The target is a toxin from Nitrosomonas, or possibly one domain of it. Its binding site is mostly helical, mixes charged and greasy side chains, and borders on a strand.

Target sequence: MSSPNSYELIITNPARDDLEAIAVYSFIKWGEELTTKYTEELYETITNIANNPETGKSRYGVPRVIKGCKSGRHVVFYRIAGQTIFIIRVLHETMDHGRHF

The binder is a nanobody, which starts as: EVQLVESGGGLVQPGGSLRLSCAASGVTFSGHTVGWFRQAPGKGREFVATHAEFSSGDRTNYADSVKGRFTISRDNAGNSVYLQMNSLRAEDTAVYYCLFLVVEVGTPPGIYFYWGQGTQVTVSS

Folding the sequences together gives this model.
Amino acid sequence: MSSPNSYELIITNPARDDLEAIAVYSFIKWGEELTTKYTEELYETITNIANNPETGKSRYGVPRVIKGCKSGRHVVFYRIAGQTIFIIRVLHETMDHGRHF
Amino acid sequence: EVQLVESGGGLVQPGGSLRLSCAASGVTFSGHTVGWFRQAPGKGREFVATHAEFSSGDRTNYADSVKGRFTISRDNAGNSVYLQMNSLRAEDTAVYYCLFLVVEVGTPPGIYFYWGQGTQVTVSS
Repeated sequence: MSSPNSYELIITNPARDDLEAIAVYSFIKWGEELTTKYTEELYETITNIANNPETGKSRYGVPRVIKGCKSGRHVVFYRIAGQTIFIIRVLHETMDHGRHF
Repeated sequence: EVQLVESGGGLVQPGGSLRLSCAASGVTFSGHTVGWFRQAPGKGREFVATHAEFSSGDRTNYADSVKGRFTISRDNAGNSVYLQMNSLRAEDTAVYYCLFLVVEVGTPPGIYFYWGQGTQVTVSS
């Protein structure tokens, strides 16, 4: 019998900064419509992490406690602590991820 | 209700200056990204400047076409953002729009864009 998914989701301040920077950059580059679509996909990925946190993968150079899920050209990095999921960073796929932890 | 009200537009000669203001009600600018975009006749809306308040420090961005001539600033106590426009050129003629961007981390999370109604800037001899 499967347990219900009941994780609390916390977006950390650095992750919030990352999301805001992505939105600003994307809006400047693509305009409002494409930015809205791209950021909706990012938040959908974040929501899906809360519902199924085991889908994330370990990433080279990143501490093992931190998992990543790809969304578009970005990776959402998170960790699980009890019944809470912390979204730690949202980094572009081409970055040296280890330098940001 | 979120309201953004731009002011300070007008007619100015080339080389002149204008200061645009955007005052907000129903929302607090502190901790969020504010900015300015513009739209000339027959063109799409073009980025001018943004000011973001990140936990890691503030960040300001300018379009290459306005760097060195325009300065964005904000007054969080007065819930206002400004654009000082110097050395104005004919190509700066446009409707200028205030932008407020909110990253909502609650439920539901999302990114929301709020625009003012715009203020006309005309640079003409």

Numbering runs sequentially along each chain and follows no antibody scheme. Every structure and every verdict on binding here comes from computation, and none is measured. Each variant mutates the reference, meaning the best binder so far, and is judged against it.

Problem. Binder Phe54 in CDR2 lies on target Asp17, Glu20 and Ala21. In CDR3, Leu99 touches target Phe27, and Leu101 touches Glu20 and Ala23. If the binder carried F54I/L99F/L101G, would its predicted binding get stronger?

Solution. No, it would weaken instead. Ile54 reaches only target Asp17, Phe99 shifts to Val24, and Gly101 hardly meets Glu20. Thinner coverage of the helix probably contributes, though no mutation can be singled out.

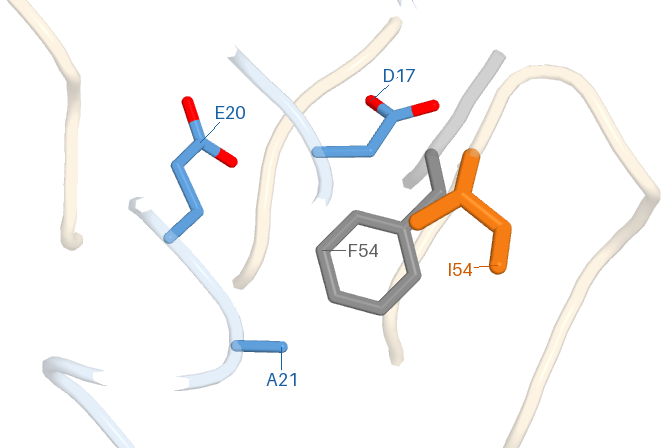
F54I beside target Asp17, Glu20 and Ala21, with the old side chain gray, the new one orange and target residues blue. Only one of the repeated predictions is pictured each time, with dashes for its possible hydrogen bonds; the text goes by what most predictions agree on, which may be fewer bonds.

Problem. Binder His32 in CDR1 hydrogen-bonds to target Arg16. In which direction does H32N push predicted binding?

Solution. Upward, and this variant becomes the reference. Asn32 keeps the bond, while binder Ser55 gains contact with target Asn13 and binder Thr33 stops packing against Glu20. A compact amide may sit more easily beside arginine, but the contacts do not really explain the gain.

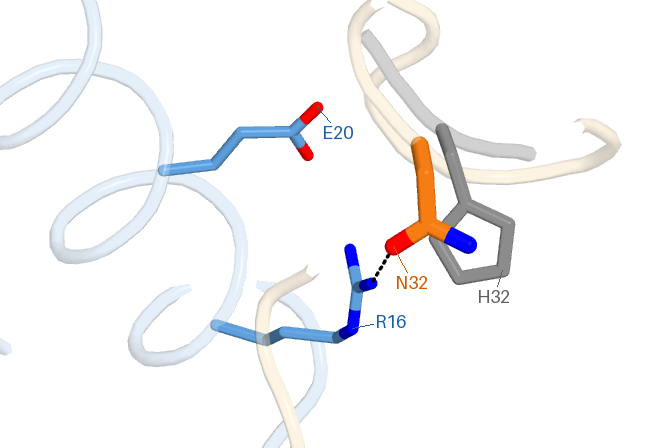
H32N with target Arg16 and Glu20.

Problem. Binder Asn32 bonds to target Arg16. Ser55 in CDR2 touches target Asn13 and bonds to Asp17 through both side chain and backbone, while Gly110 in CDR3 grazes Tyr43. Assess whether N32A/S55K/G110P damages predicted binding.

Solution. It does, severely. Ala32 cannot make the side-chain bond to Arg16, and binder Gly31 loses its backbone bond there too. Lys55 still touches Asp17 but bonds only through its backbone. Pro110 meets Tyr43 as binder Pro109 leaves it. The lost hydrogen bonds are a likely cost, and an opposite charge near Asp17 does not rescue the variant.

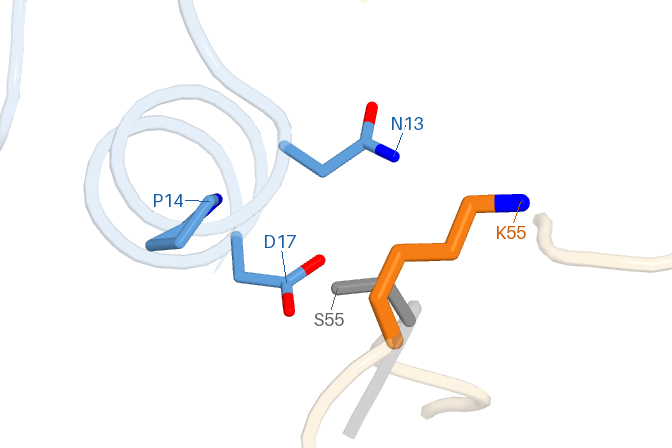
S55K with target Asn13, Pro14 and Asp17.

Problem. Binder Ile111 in CDR3 rests against target Ala23, Thr39 and Tyr43. Is I111W predicted to be harmful or helpful?

Solution. Harmful, apparently. Trp111 bonds to the backbone of target Leu19 and touches Leu19, Thr39, Leu42 and Tyr43. However, binder Leu101 loses target Val24 and binder Phe113 loses Glu32. The big ring seems to make its contacts at its neighbors' expense.

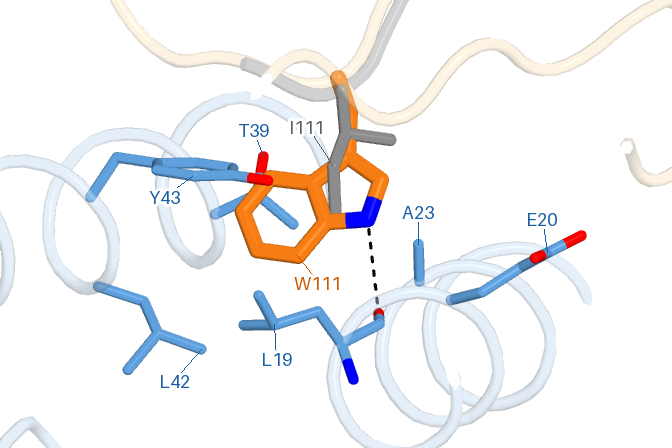
I111W among target Leu19, Ala23, Thr39, Leu42 and Tyr43.

Problem. Binder Gly110 skims target Tyr43, Ile111 touches Ala23, Thr39 and Tyr43, and Phe113, also in CDR3, covers Phe27, Glu32 and Thr35. Is G110H/I111P/F113L a predicted upgrade?

Solution. No, a steep downgrade. His110 adds no real contact, Pro111 keeps only Thr39, and Leu113 gives up Thr35. Reduced packing and a proline-constrained loop may both matter.

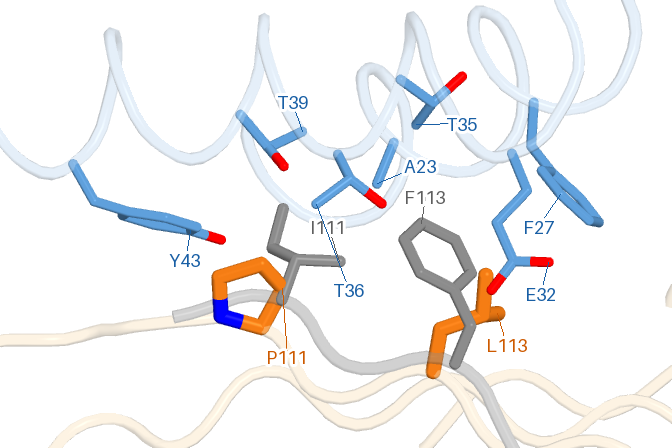
F113L and I111P with target Ala23, Phe27, Glu32, Thr35, Thr39 and Tyr43.

Problem. Binder Phe54 spans target Asp17, Glu20 and Ala21, Gly110 brushes Tyr43, and Phe113 spans Phe27, Glu32 and Thr35. What is F54N/G110R/F113A likely to do to predicted binding?

Solution. Likely diminish it, by a lot. Asn54 retains only Asp17, Ala113 only Phe27, and Arg110 finds no lasting partner. Removing aromatic rings from both loops probably leaves too little surface against the target.

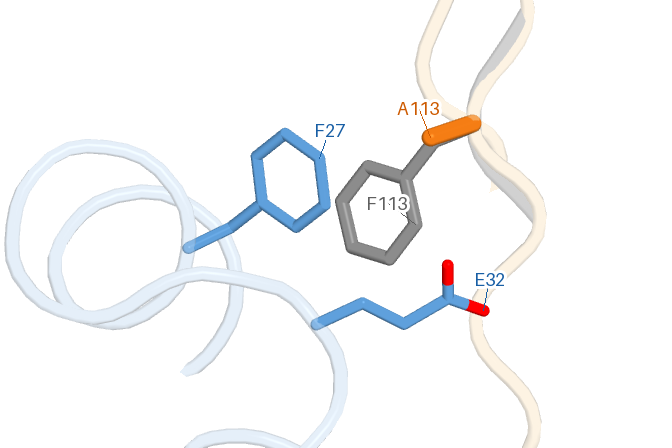
F113A with target Phe27 and Glu32, the old binder laid onto the new pose.

Problem. Binder Ala52 and Glu53 in CDR2 only graze target Glu20. Val103 in CDR3 packs against target Arg16 and Glu20 and makes a backbone bond to Arg16. If the binder carried A52V/E53K/V103S, would its predicted binding get stronger?

Solution. No, it would weaken. Val52 gains target Val24, but Lys53 engages nothing steadily and Ser103 merely brushes Glu20 and Tyr43. Binder positions 32 and 103 both lose their bonds to Arg16. Valine may be what seats this stretch against the carbon chains of the charged residues, though it is not tested alone.

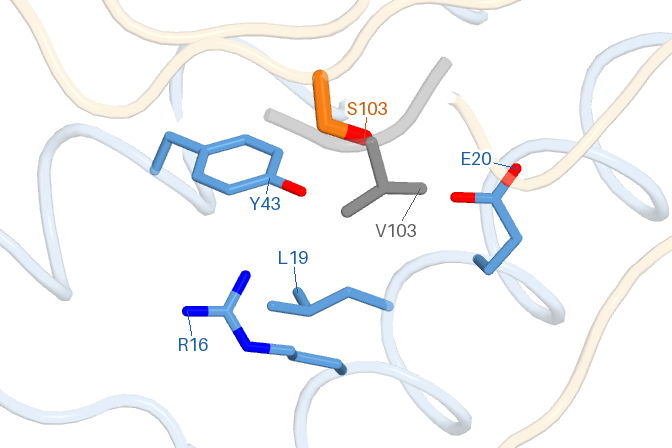
V103S with target Arg16, Leu19, Glu20 and Tyr43.

Problem. Binder Gly31 in CDR1 makes a backbone bond to target Arg16, Phe54 covers Asp17, Glu20 and Ala21, and Ile111 touches Ala23, Thr39 and Tyr43. In which direction does G31W/F54Y/I111T push predicted binding?

Solution. Upward, and all three mutations enter the reference. Tyr54 preserves the ring's contacts, and Thr111 hydrogen-bonds to target Thr39 and Tyr43. Trp31 only skims Glu20, and binder positions 31 and 32 both stop bonding to Arg16. A small hydroxyl side chain between hydroxyl partners is a plausible benefit, but the credit belongs to the set.

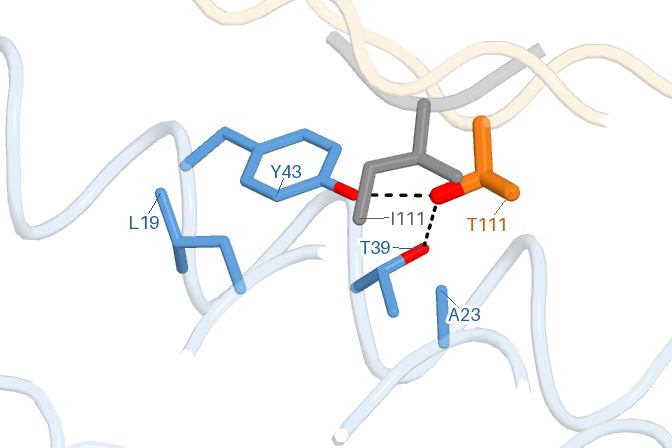
I111T with target Leu19, Ala23, Thr39 and Tyr43.

Problem. Binder Leu101 touches target Ala23 and Val24, Val105 in CDR3 touches Ile11 on the strand, and Thr111 bonds to Thr39 and Tyr43. Assess whether L101I/V105M/T111Y damages predicted binding.

Solution. It does, and badly. Ile101 loses Ala23, while Met105 keeps Ile11 and adds Arg16. Tyr111 trades threonine's bonds for one to the backbone of target Leu19, packing against Leu19, Ala23 and Thr39. The echo of Trp111 suggests that a large ring fits poorly here, though the other mutations may share the blame.

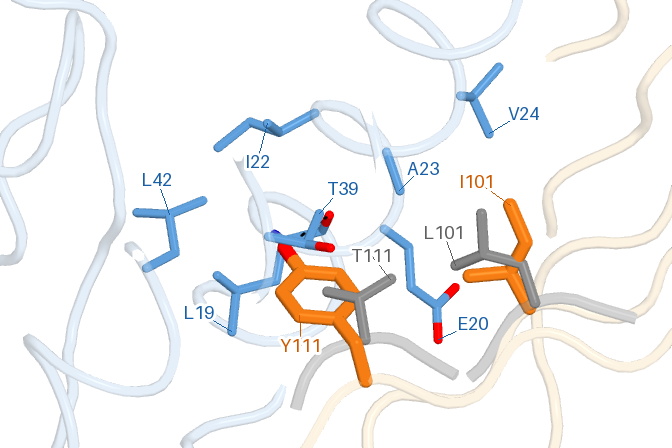
T111Y and L101I with target Leu19, Ala23, Val24 and Thr39, the old binder laid onto the new pose.

Problem. Binder Leu101 sits on target Ala23 and Val24, Gly110 is just within reach of Tyr43, and Phe113 lies on Phe27, Glu32 and Thr35. Is L101Y/G110K/F113L predicted to be harmful or helpful?

Solution. Very harmful, apparently. Tyr101 exchanges Ala23 for Phe27, Lys110 remains peripheral, and Leu113 holds only Phe27. Binder Thr111 loses its bond to target Thr39, and framework Trp115 its bond to target Glu32. The changes seem to unsettle this whole side of the loop.

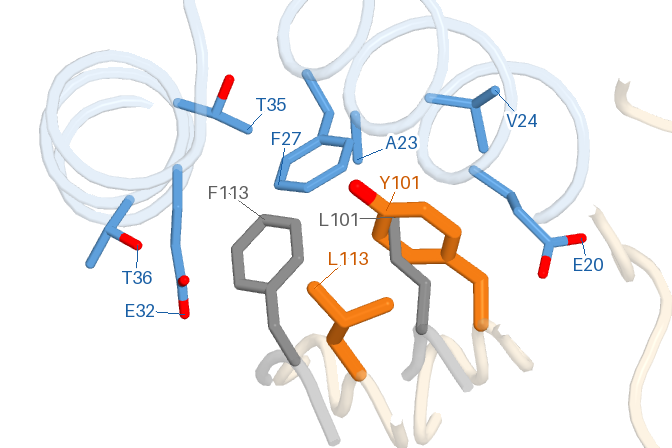
L101Y and F113L with target Ala23, Val24, Phe27, Glu32 and Thr35.

Problem. Binder Tyr54 covers target Asp17, Glu20 and Ala21, and Ser55 touches Asn13 and bonds to Asp17. Val103 bonds to Arg16 and packs against Leu19, Glu20 and Tyr43. Is Y54R/S55N/V103G a predicted upgrade?

Solution. No, a major downgrade. Arg54 touches only Asp17, Asn55 only Asn13, and Gly103 nothing consistently. Arginine looks attractive beside acidic residues, but like isoleucine and asparagine it fails to reproduce the ring's coverage. That loss probably compounds those at 55 and 103.

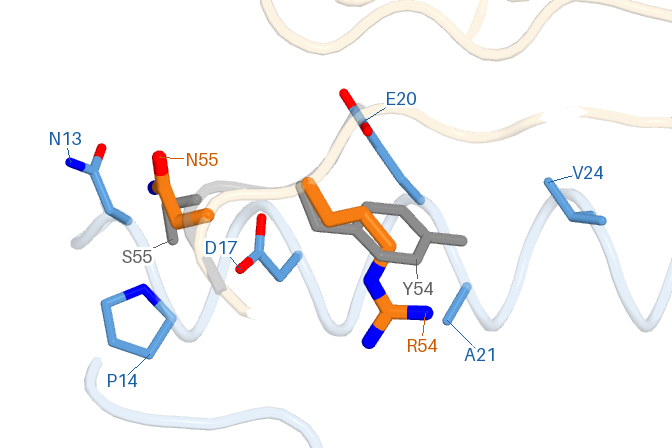
Y54R and S55N with target Asn13, Asp17, Glu20 and Ala21.

Problem. Binder Trp31 grazes target Glu20, Glu104 in CDR3 grazes Tyr43, and Phe113 contacts Phe27, Glu32 and Thr35. What is W31R/E104P/F113L likely to do to predicted binding?

Solution. Likely diminish it sharply. Arg31 restores a backbone bond to target Arg16, but Pro104 has no stable contact, Leu113 again misses Thr35, and binder Thr111 loses its bond to Tyr43. Leucine may be too small at 113, and proline may distort the loop.

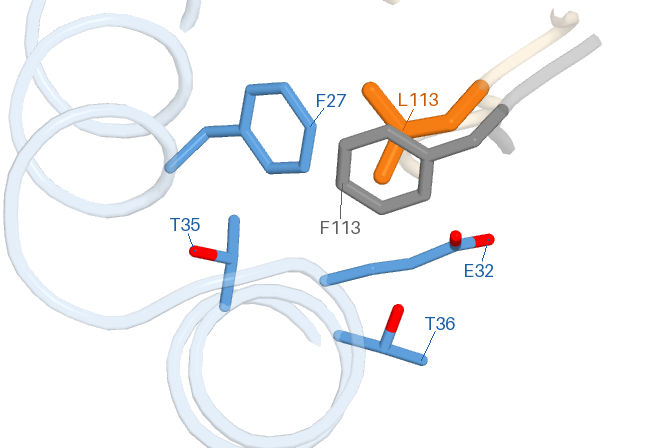
F113L with target Phe27, Glu32, Thr35 and Thr36.

Problem. Binder Leu99 touches target Phe27, Pro109 in CDR3 touches Tyr43, and Phe113 covers Phe27, Glu32 and Thr35. If the binder carried L99E/P109T/F113T, would its predicted binding get stronger?

Solution. No, it would be much weaker. The modelled complex is too uncertain for new contacts to be read. Putting charged and polar groups where greasy ones flanked Phe27 is a reasonable suspect.

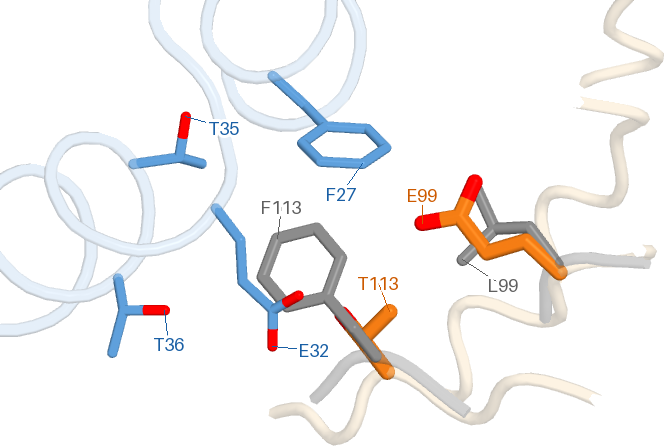
F113T and L99E with target Phe27, Glu32, Thr35 and Thr36, the variant laid onto the earlier design's pose.

Problem. Binder Val105 rests on target Ile11. In which direction does V105G push predicted binding?

Solution. Downward. Gly105 keeps no steady contact, and binder Val103 loses target Leu19, although binder Trp31 picks up Arg16. This lone mutation suggests that valine supplies useful hydrophobic packing and perhaps steadies the loop.

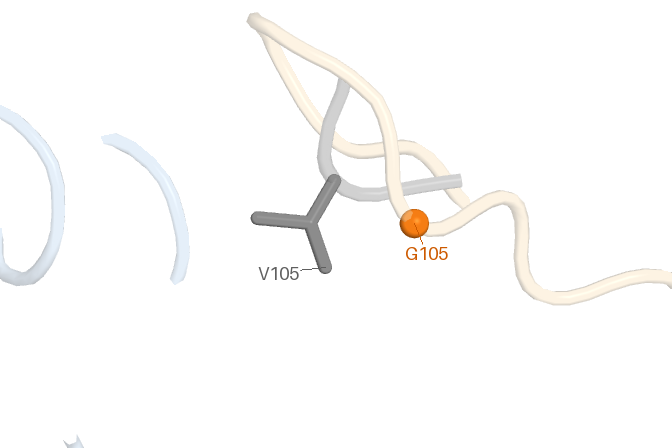
V105G, the old binder laid onto the new pose, with no target residue near enough to draw.

Problem. Binder Trp31 skims target Glu20, Ala52 has no regular partner, and Pro109 touches target Tyr43. Assess whether W31G/A52S/P109L damages predicted binding.

Solution. It doesn't; predicted binding improves, and this variant becomes the reference. Leu109 reaches target Ile11, Tyr43 and Ile46. With glycine back at 31, binder Gly31 and Asn32 both bond to Arg16 again, while Ser52 lightly touches Glu20 and Val24. Broader hydrophobic packing and the recovered bonds could each help, and their shares cannot be separated.

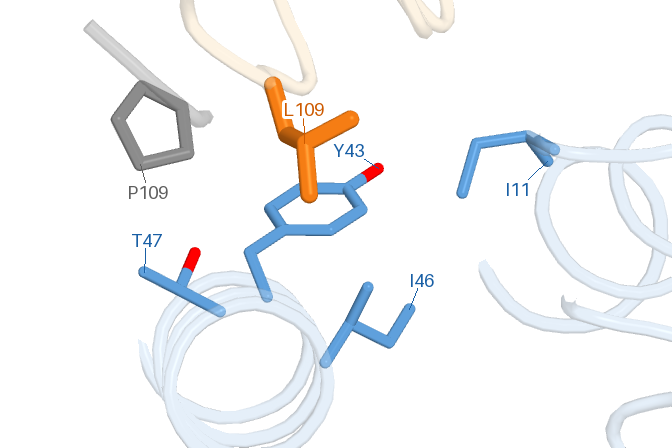
P109L with target Ile11, Tyr43, Ile46 and Thr47.

Problem. In this reference, binder Val105 touches both Ile11 and Arg16 of the target. Is V105G predicted to be harmful or helpful here?

Solution. Harmful again, apparently. Gly105 loses both contacts. In CDR2, binder Ser55 also leaves target Asn13, and Ser56 loses its bonds to Asp17. Having Leu109 on Ile11 does not seem to make the valine dispensable.

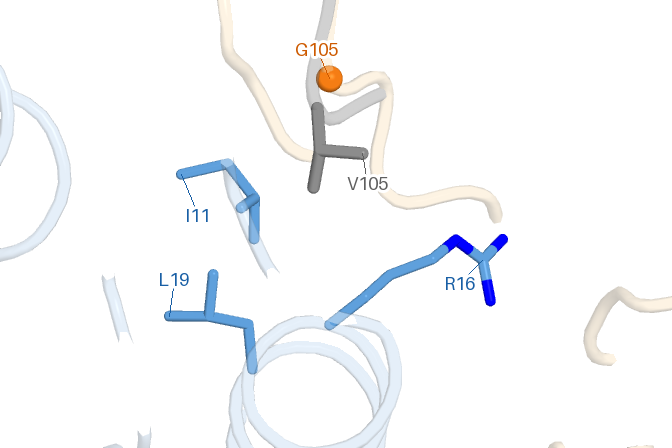
V105G with target Ile11, Arg16 and Leu19.

The best design overall carries H32N/A52S/F54Y/P109L/I111T. It is predicted to bind far better than the starting nanobody, with a confidently modelled interface.

Final sequence: EVQLVESGGGLVQPGGSLRLSCAASGVTFSGNTVGWFRQAPGKGREFVATHSEYSSGDRTNYADSVKGRFTISRDNAGNSVYLQMNSLRAEDTAVYYCLFLVVEVGTPLGTYFYWGQGTQVTVSS

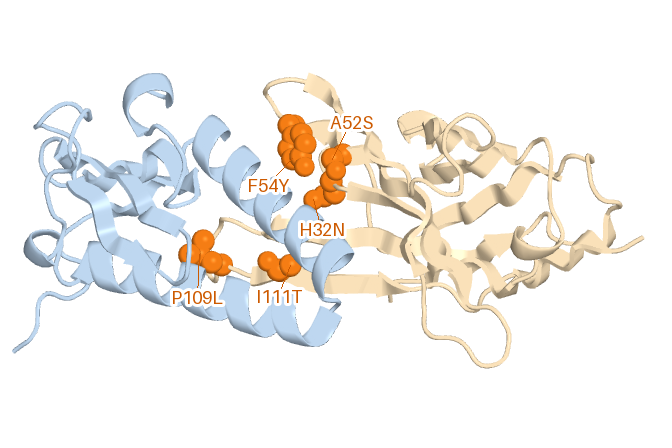
The final complex, with the target pale blue, the binder pale orange and side chains that differ from the start as orange spheres.

At the target's charged patch, the predictions favor small hydrogen-bonding residues: binder Gly31 and Asn32 for target Arg16, Thr33 for Glu20, and Ser55 and Ser56 for Asp17. An aromatic ring at binder 54 covers the helix alongside them.

Elsewhere they favor well-fitted hydrophobic side chains. Binder Leu99, Leu101 and Phe113 surround target Phe27, with framework Phe37 and Trp115. Binder Val103 lies on target Leu19 and Glu20, Val105 on Ile11 and Arg16, and Leu109 on Ile11, Tyr43 and Ile46. Position 111 appears to suit a compact residue such as threonine, which can bond to target Tyr43.

The predictions most directly discourage glycine at binder 105 and tryptophan at 111. With less certainty, because these changes come only in combinations, they also discourage losing the rings at 54 and 113, shrinking Val103, replacing Ser55 or Gly110, and putting polar groups against target Phe27.